# Design review: a minibinder against Strongyloides major sperm protein

Target, Strongyloides major sperm protein: MENFLLKLKPFDMISFPKPIPGNITSESRLLIKNNGHERVAVKIKCTNNKMFKISPVYSTADVGEARLIRLIFITEHDVPMDGKHHFSIHVVPSPESETVCEAFTSERGKNPLIIRIPIFFEKELNRNNTEDKITYLYNEL

Starting binder: MTRAEIIAELHRLRAEFQRINPEFIRRVKAANGSGSEGGARAQIAIFNALRSLRDREHRESEFPDAETYRLFQRLRRIAARMDELFDELERQ

Modelled complex:
Amino acid sequence: MENFLLKLKPFDMISFPKPIPGNITSESRLLIKNNGHERVAVKIKCTNNKMFKISPVYSTADVGEARLIRLIFITEHDVPMDGKHHFSIHVVPSPESETVCEAFTSERGKNPLIIRIPIFFEKELNRNNTEDKITYLYNEL
Amino acid sequence: MTRAEIIAELHRLRAEFQRINPEFIRRVKAANGSGSEGGARAQIAIFNALRSLRDREHRESEFPDAETYRLFQRLRRIAARMDELFDELERQ
Repeated sequence: MENFLLKLKPFDMISFPKPIPGNITSESRLLIKNNGHERVAVKIKCTNNKMFKISPVYSTADVGEARLIRLIFITEHDVPMDGKHHFSIHVVPSPESETVCEAFTSERGKNPLIIRIPIFFEKELNRNNTEDKITYLYNEL
Repeated sequence: MTRAEIIAELHRLRAEFQRINPEFIRRVKAANGSGSEGGARAQIAIFNALRSLRDREHRESEFPDAETYRLFQRLRRIAARMDELFDELERQ
């Protein structure tokens, strides 16, 4: 049984706001928190690395730490309405003595915990909720 | 429950959610048909359902069929239980 546990907010879907005309990106966020007993390394992938960007792709979290990940949709692409896209969160235990690269090239990195979160797009502009979303995420910690 | 038991149960619940959520999504997509118009309807329906997963009780008539409704109800129960267990873990 694994001694690490990663809390994800959200964990059911990532929703991107409708792109604001003129903006080159639309952003969403993923909060990860290590509620387990061991330090973890995290790698985040997506189904299309031209449409979506992730910042940072790699991170580590000591026990009790939280990390805020920026998820970015490049608005020059058509909004995909087919429901076929997701982010994949890869998690491995990672002792303090190693880098994230070492963690994912290790034997542990060959069998990571993988959590997939589907991507959806909001139909209406949601500009007025940006401050509320940031406050909500921090209050969830 | 002990911390170890909570962590084990949260792993089990997350795995179950990860297994069921794609099937729920697939069924909503199938019910809305192929093509760009069907895809748009399905995306709106899935987004609205998942956004409100924890917010209220849903009626069977809101879903394309009984099995899709049952999958959604399972997702809702799993999410609620995970919320409870994470809260308990934080209290310890």

Every structure and change in binding described here is a prediction, not a measurement.

## The target's N-terminal region

Round 1. In a word, the prediction for p.His11Asn is better, and it becomes the current lead. On helix 1, histidine packs against target Glu2 and Leu5 and hydrogen-bonds to the Phe4 backbone. Asparagine keeps only that bond, suggesting that a smaller polar group fits more easily. Binder Glu90 loses its hydrogen bond to target Asn35.

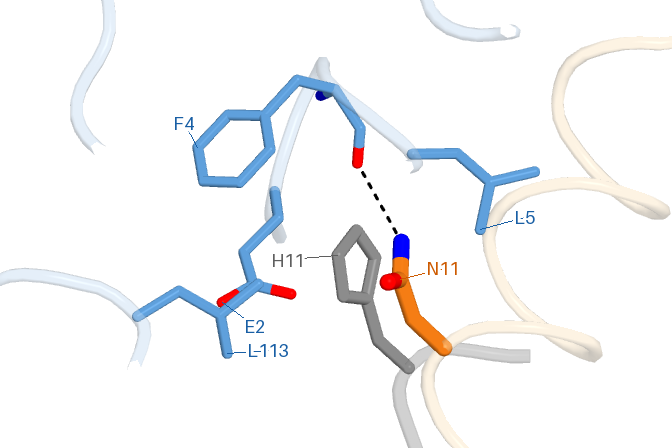
p.His11Asn, with the old side chain gray, the new one orange, and target Glu2, Phe4, Leu5 and Leu113 blue. Only one of the repeated predictions is pictured each time, with dashes for its possible hydrogen bonds; the description keeps to bonds found in a majority of the models.

Round 2. The predicted outcome of p.Arg51Tyr is a large loss, so it is dropped. Arginine on helix 2 only grazes target Met13, whereas tyrosine lies against Met13 and Tyr136 and bonds to the Lys133 backbone. Binder Met82 leaves target Phe11, but the contacts hardly explain so large a setback.

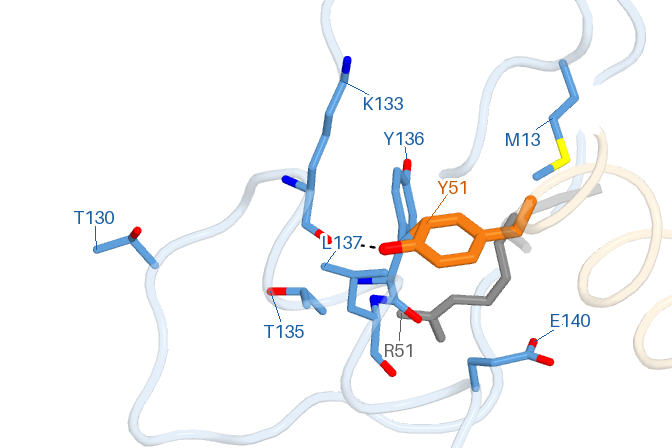
p.Arg51Tyr with target Met13, Lys133 and Tyr136.

Round 3. With p.Arg3Leu + p.Asp55Leu applied, binding is expected to fall sharply, and the current lead stands. Binder position 3 trades a glancing contact with target Asn35 for packing against His37, while position 55 has no lasting contact either way. Replacing two charges with greasy side chains may harm the binder's own surface.

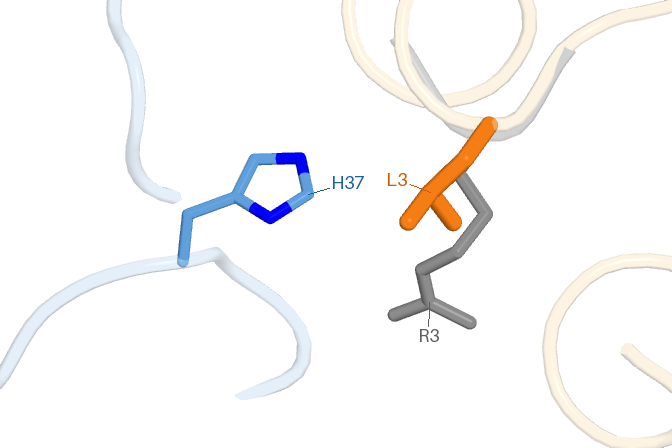
p.Arg3Leu beside target His37, with the old binder overlaid on the new pose.

## Contacts with the target's loops

Round 4. Introduced into the current lead, p.Lys29Met + p.Ile44Gln produces a predicted gain, and both are kept. On helix 1, lysine's bond to the target Asp82 backbone gives way to methionine packing against Asp82 and Gly83. Position 44 stays against target Lys123. A flexible nonpolar chain may suit the first loop, or an amide the charged second one; the effects cannot be separated.

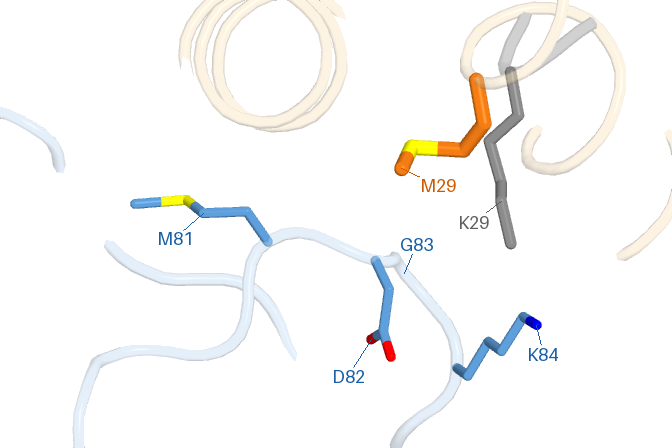
p.Lys29Met with target Met81, Asp82 and Gly83.

Round 5. Relative to the current lead, p.Asn11Arg + p.Phe47Gln is predicted to bind about the same, and is not adopted. Arginine retains the target Phe4 backbone bond and reaches Glu2. Phenylalanine covers target Met13, Ser15 and Glu122; glutamine rests on Met13 and Phe120 and hydrogen-bonds to Ser15 and the Phe121 backbone. Binder Arg51 gains a salt bridge to target Glu122. The new polar contacts may merely repay the cost of shedding water.

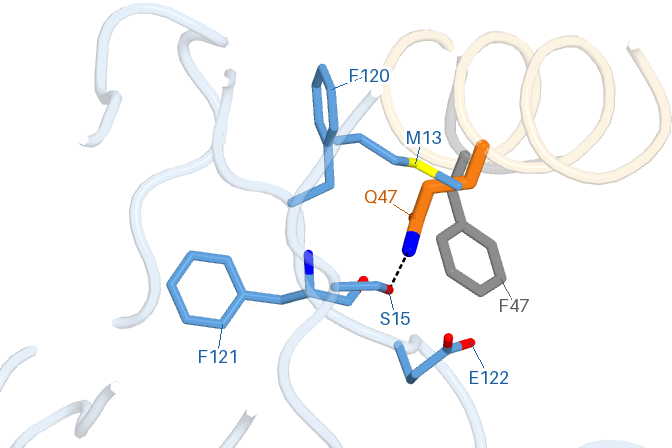
p.Phe47Gln with target Met13, Ser15, Phe120 and Phe121.

Round 6. My one-word summary of the prediction for p.Ile7Tyr is neutral, so isoleucine stays. Both side chains meet target Leu5 and His37. Tyrosine adds Gly36 and a bond to the Asn35 backbone, and binder Arg14 pairs with target Glu2. There seems to be room for a ring, but no reward.

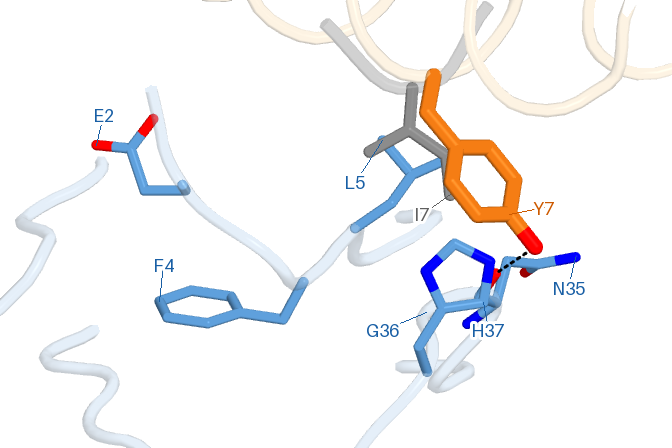
p.Ile7Tyr with target Leu5, Asn35, Gly36 and His37.

Round 7. For p.Gln18Met + p.Phe86Gln, the computed outcome is a loss, and neither is kept. Methionine preserves glutamine's contact with target Ile115 and adds Phe11. On helix 3, phenylalanine spans target Leu5, Lys7 and Asn35, while glutamine reaches only Lys7. Lost aromatic packing is a plausible cause, though not an isolated one.

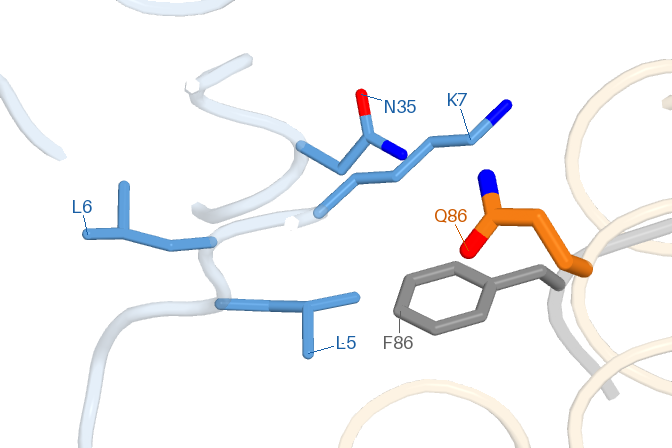
p.Phe86Gln with target Leu5, Lys7 and Asn35.

Round 8. With p.Gln18Ile + p.Met29Tyr in place, modelled binding is greatly reduced, and the pair is discarded. Position 18 still meets target Ile115. Tyrosine keeps methionine's contacts with target Asp82 and Gly83 and adds a Gly83 backbone bond. Binder Ile7 loses target His37, but little else accounts for the drop.

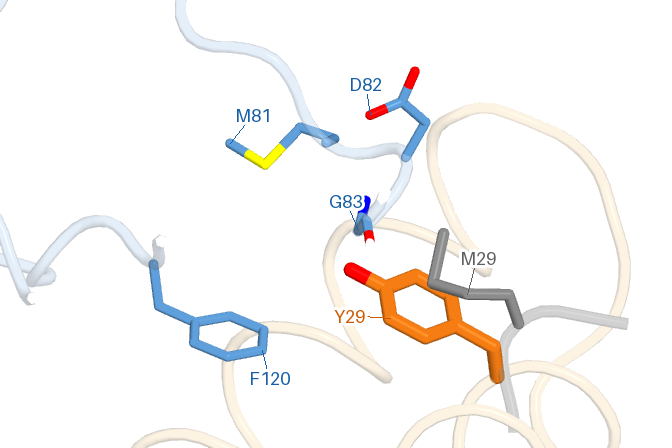
p.Met29Tyr with target Met81, Asp82, Gly83 and Phe120.

## Around target Phe120 and Phe11

Round 9. Added to the current lead, p.Phe17Leu + p.Gln43Ile produces a large predicted loss and is set aside. Leucine, like phenylalanine, sits against target Phe11 and Asp12. At position 43, isoleucine keeps target Phe120 and trades Met81 for Lys123, but cannot make glutamine's bond to the Phe121 backbone. Neighbouring contacts rearrange, with binder Ile46 leaving target Phe120. The amide may help position helix 2.

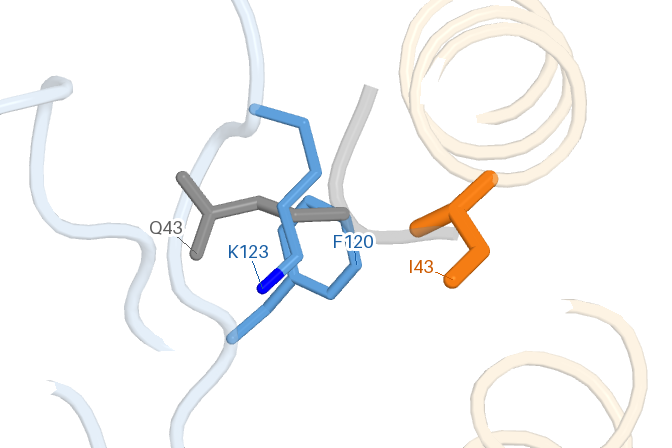
p.Gln43Ile with target Phe120 and Lys123, the old binder overlaid on the new pose.

Round 10. Compared with the current lead, p.Ile7Leu + p.Ile46Asp is expected to bind far worse, and is dropped. Leucine holds target Leu5 but loses His37, and aspartate only brushes target Phe120, where isoleucine packs. The binder shifts, and its Asn11 loses the target Phe4 bond. A charge beside an aromatic surface is the likelier culprit, though neither substitution is tested alone.

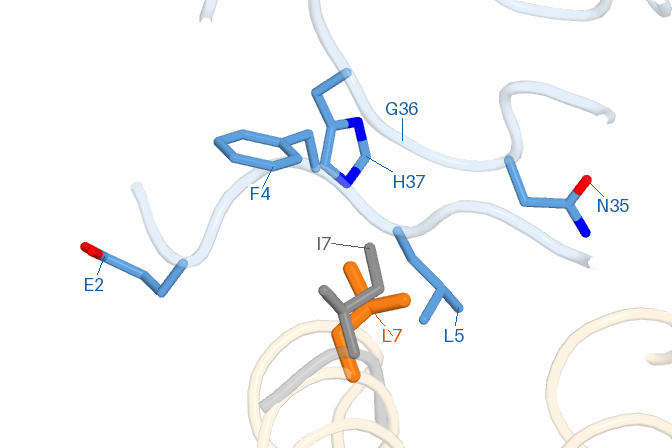
p.Ile7Leu with target Leu5, Gly36 and His37.

Round 11. Summed up in a word, p.Arg54Tyr is predicted worse, so arginine stays. It lightly touches target Phe11 and Asp12, while tyrosine makes no stable contact, although binder Ala79 now reaches target Phe11. Losing a loose attraction to the acidic Asp12 may be the cost.

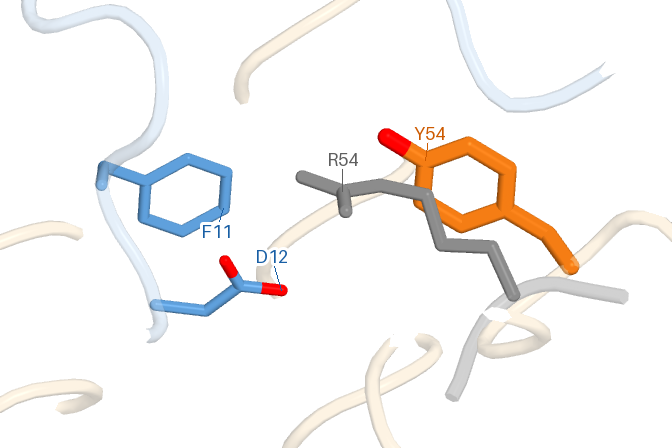
p.Arg54Tyr with target Phe11 and Asp12.

Round 12. The modelled outcome of p.Ala4Ser + p.Phe47Ile is an improvement, and both join the current lead. Serine just reaches target His37, where alanine has no steady contact. Isoleucine retains target Met13, Ser15 and Glu122 and adds Phe120. Binder Ile7, Ala40 and Leu50 gain target Gly36, Met81 and Asp12, respectively. A smaller branched chain may let helix 2 settle closer, though serine could contribute.

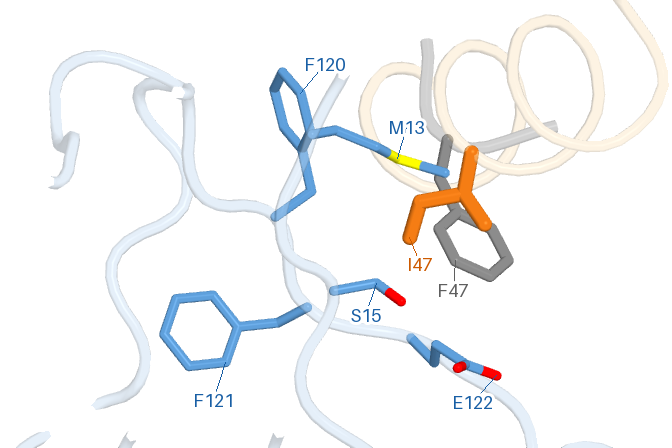
p.Phe47Ile with target Met13, Ser15, Phe120 and Glu122.

## Helix 2 and its neighbours

Round 13. With p.Arg51Gln applied, predicted binding is maintained, and the current lead is unchanged. Arginine now bonds to target Ser15 and forms a salt bridge with Glu122, but lies near the positive Arg127. Glutamine simply rests against target Met13. Lost attraction and relieved repulsion may cancel.

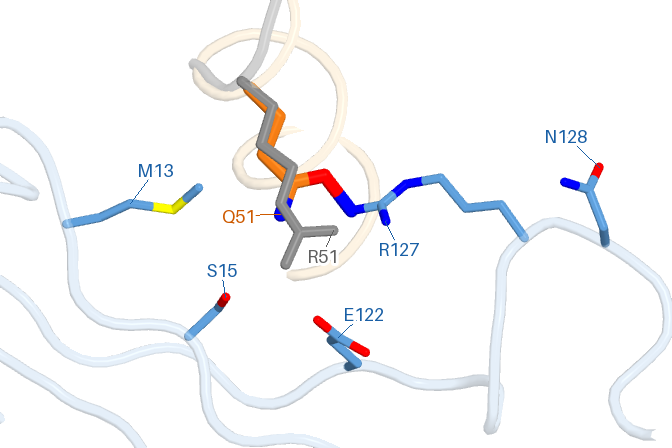
p.Arg51Gln with target Met13, Ser15, Glu122 and Arg127.

Round 14. Introduced together, p.Leu53Ile + p.Met82Ser produce no net change in computed binding and are not carried forward. Position 53 gives up a faint contact with target Asp12, position 82 leaves target Phe11, and binder Ala40 loses target Lys123. These contacts appear dispensable.

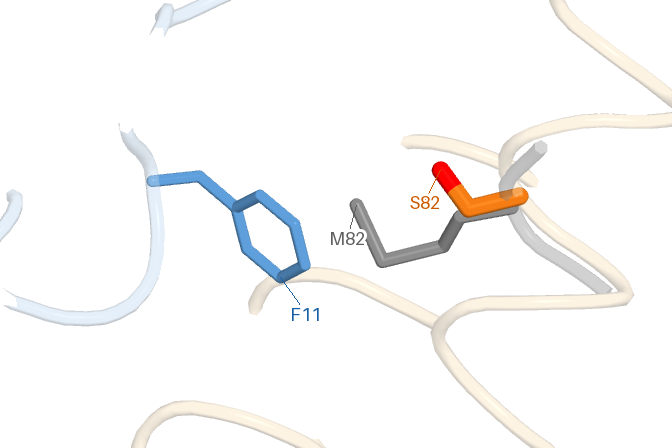
p.Met82Ser with target Phe11.

Round 15. Against the current lead, p.Ser36Phe + p.Gln44Leu is predicted to bind much worse, and is discarded. Serine skims target Met81, while phenylalanine finds no steady partner. Leucine abandons glutamine's packing and backbone bond at target Lys123 for Glu122, Glu124 and Asn126, and binder Ile25 leaves target Phe120. Either an unpartnered ring or a nonpolar chain among polar residues could be responsible.

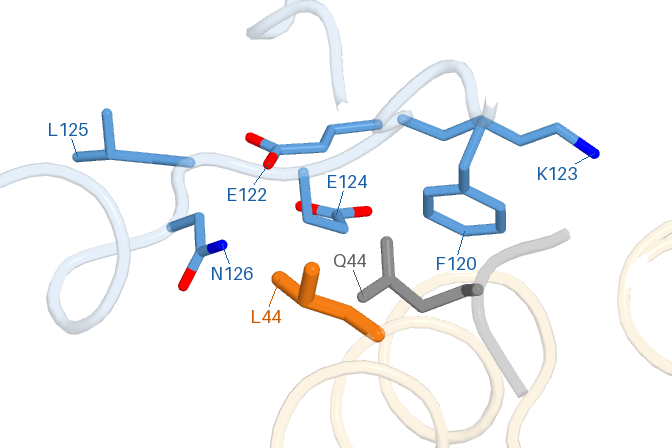
p.Gln44Leu with target Glu122, Lys123, Glu124 and Asn126.

Round 16. The word for p.Gln44Glu + p.Arg51Asp, as modelled, is neutral, and neither is adopted. Glutamate loses the backbone bond and only grazes target Lys123. Aspartate gives up target Ser15 and Glu122 for a slight touch on Met13. Removing repulsion from target Arg127 may compensate, or the lost bonds may be worth little.

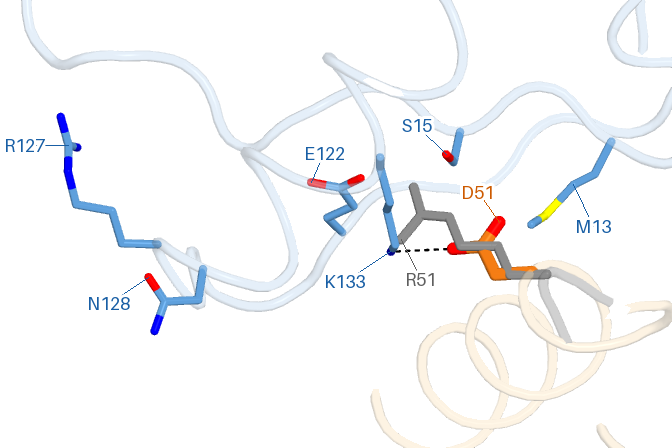
p.Arg51Asp with target Met13, Ser15, Glu122 and Arg127.

Round 17. The result of p.Gln43Pro is a large predicted loss, so glutamine remains. It bonds to the backbones of target Pro80 and Phe121 and packs against Met81 and Phe120; proline retains only Phe120. The binder shifts, its Ile25 leaving target Phe120 and its Met29 leaving target Asp82. This fits an anchoring role for the amide, although proline may also distort the helix.

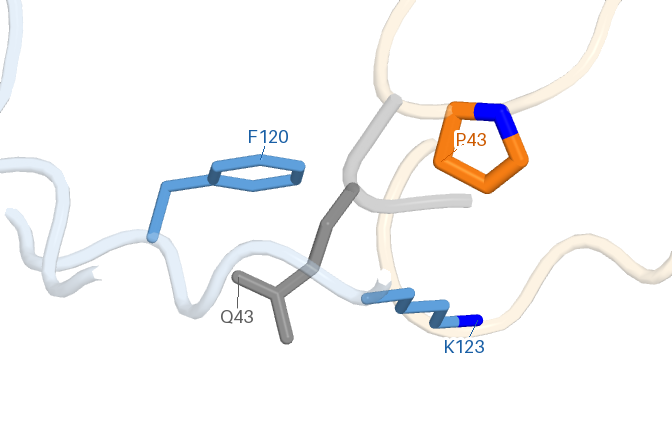
p.Gln43Pro with target Phe120 and Lys123, the old binder overlaid on the new pose.

Round 18. With p.Phe17Tyr + p.Leu53Met applied, binding is expected to hold level, and the current lead stands. Either ring lies against target Phe11 and Asp12, so the hydroxyl seems to add little. Methionine loses leucine's marginal contact with target Asp12.

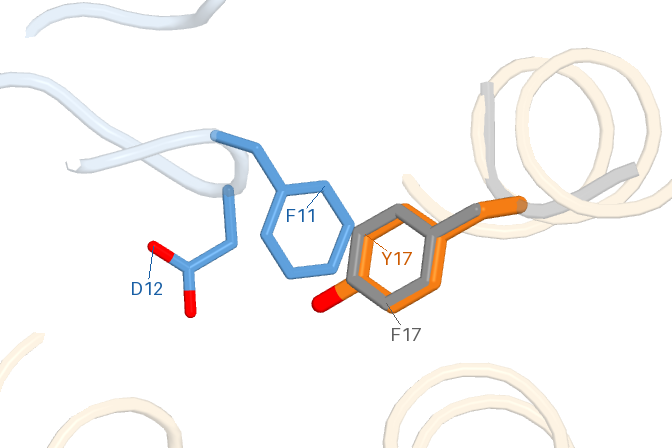
p.Phe17Tyr with target Phe11 and Asp12.

## The interface as a whole

The best design, from round 12, carries p.Ala4Ser + p.His11Asn + p.Lys29Met + p.Ile44Gln + p.Phe47Ile. It is predicted to bind far better than the starting binder, with a confidently modelled interface.

Final binder: MTRSEIIAELNRLRAEFQRINPEFIRRVMAANGSGSEGGARAQQAIINALRSLRDREHRESEFPDAETYRLFQRLRRIAARMDELFDELERQ

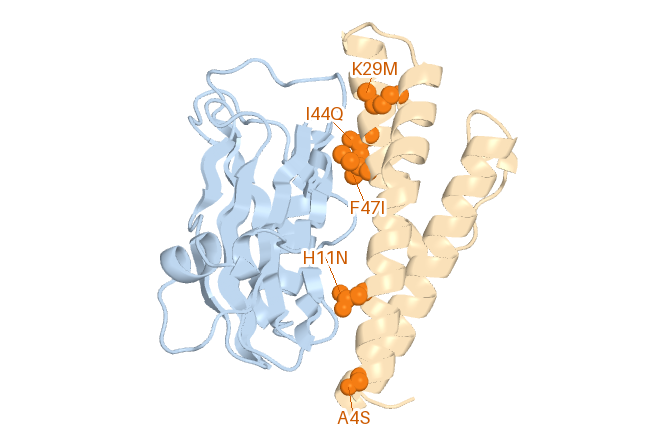
The final complex, with the target pale blue, the binder pale orange and side chains that differ from the start as orange spheres.

The predictions favor nonpolar packing around target Phe120 and Met13, supplied by binder Ile25, Ile46, Ile47 and Leu50. They also favor amides that reach the target backbone: binder Asn11 to target Met1 and Phe4, and binder Gln43 to target Pro80 and Phe121. Binder Gln18, Met29, Gln44, Ile47 and Phe86 look worth keeping, though their evidence comes from paired substitutions.

In these models, binder position 7 accepts tyrosine, position 51 accepts glutamine, and positions 17, 53 and 82 show some latitude. The predictions argue against replacing binder Gln43 or putting tyrosine at 51 or 54. More tentatively, they argue against a charge at 46 and new hydrophobic side chains at peripheral positions such as 3, 36 and 55.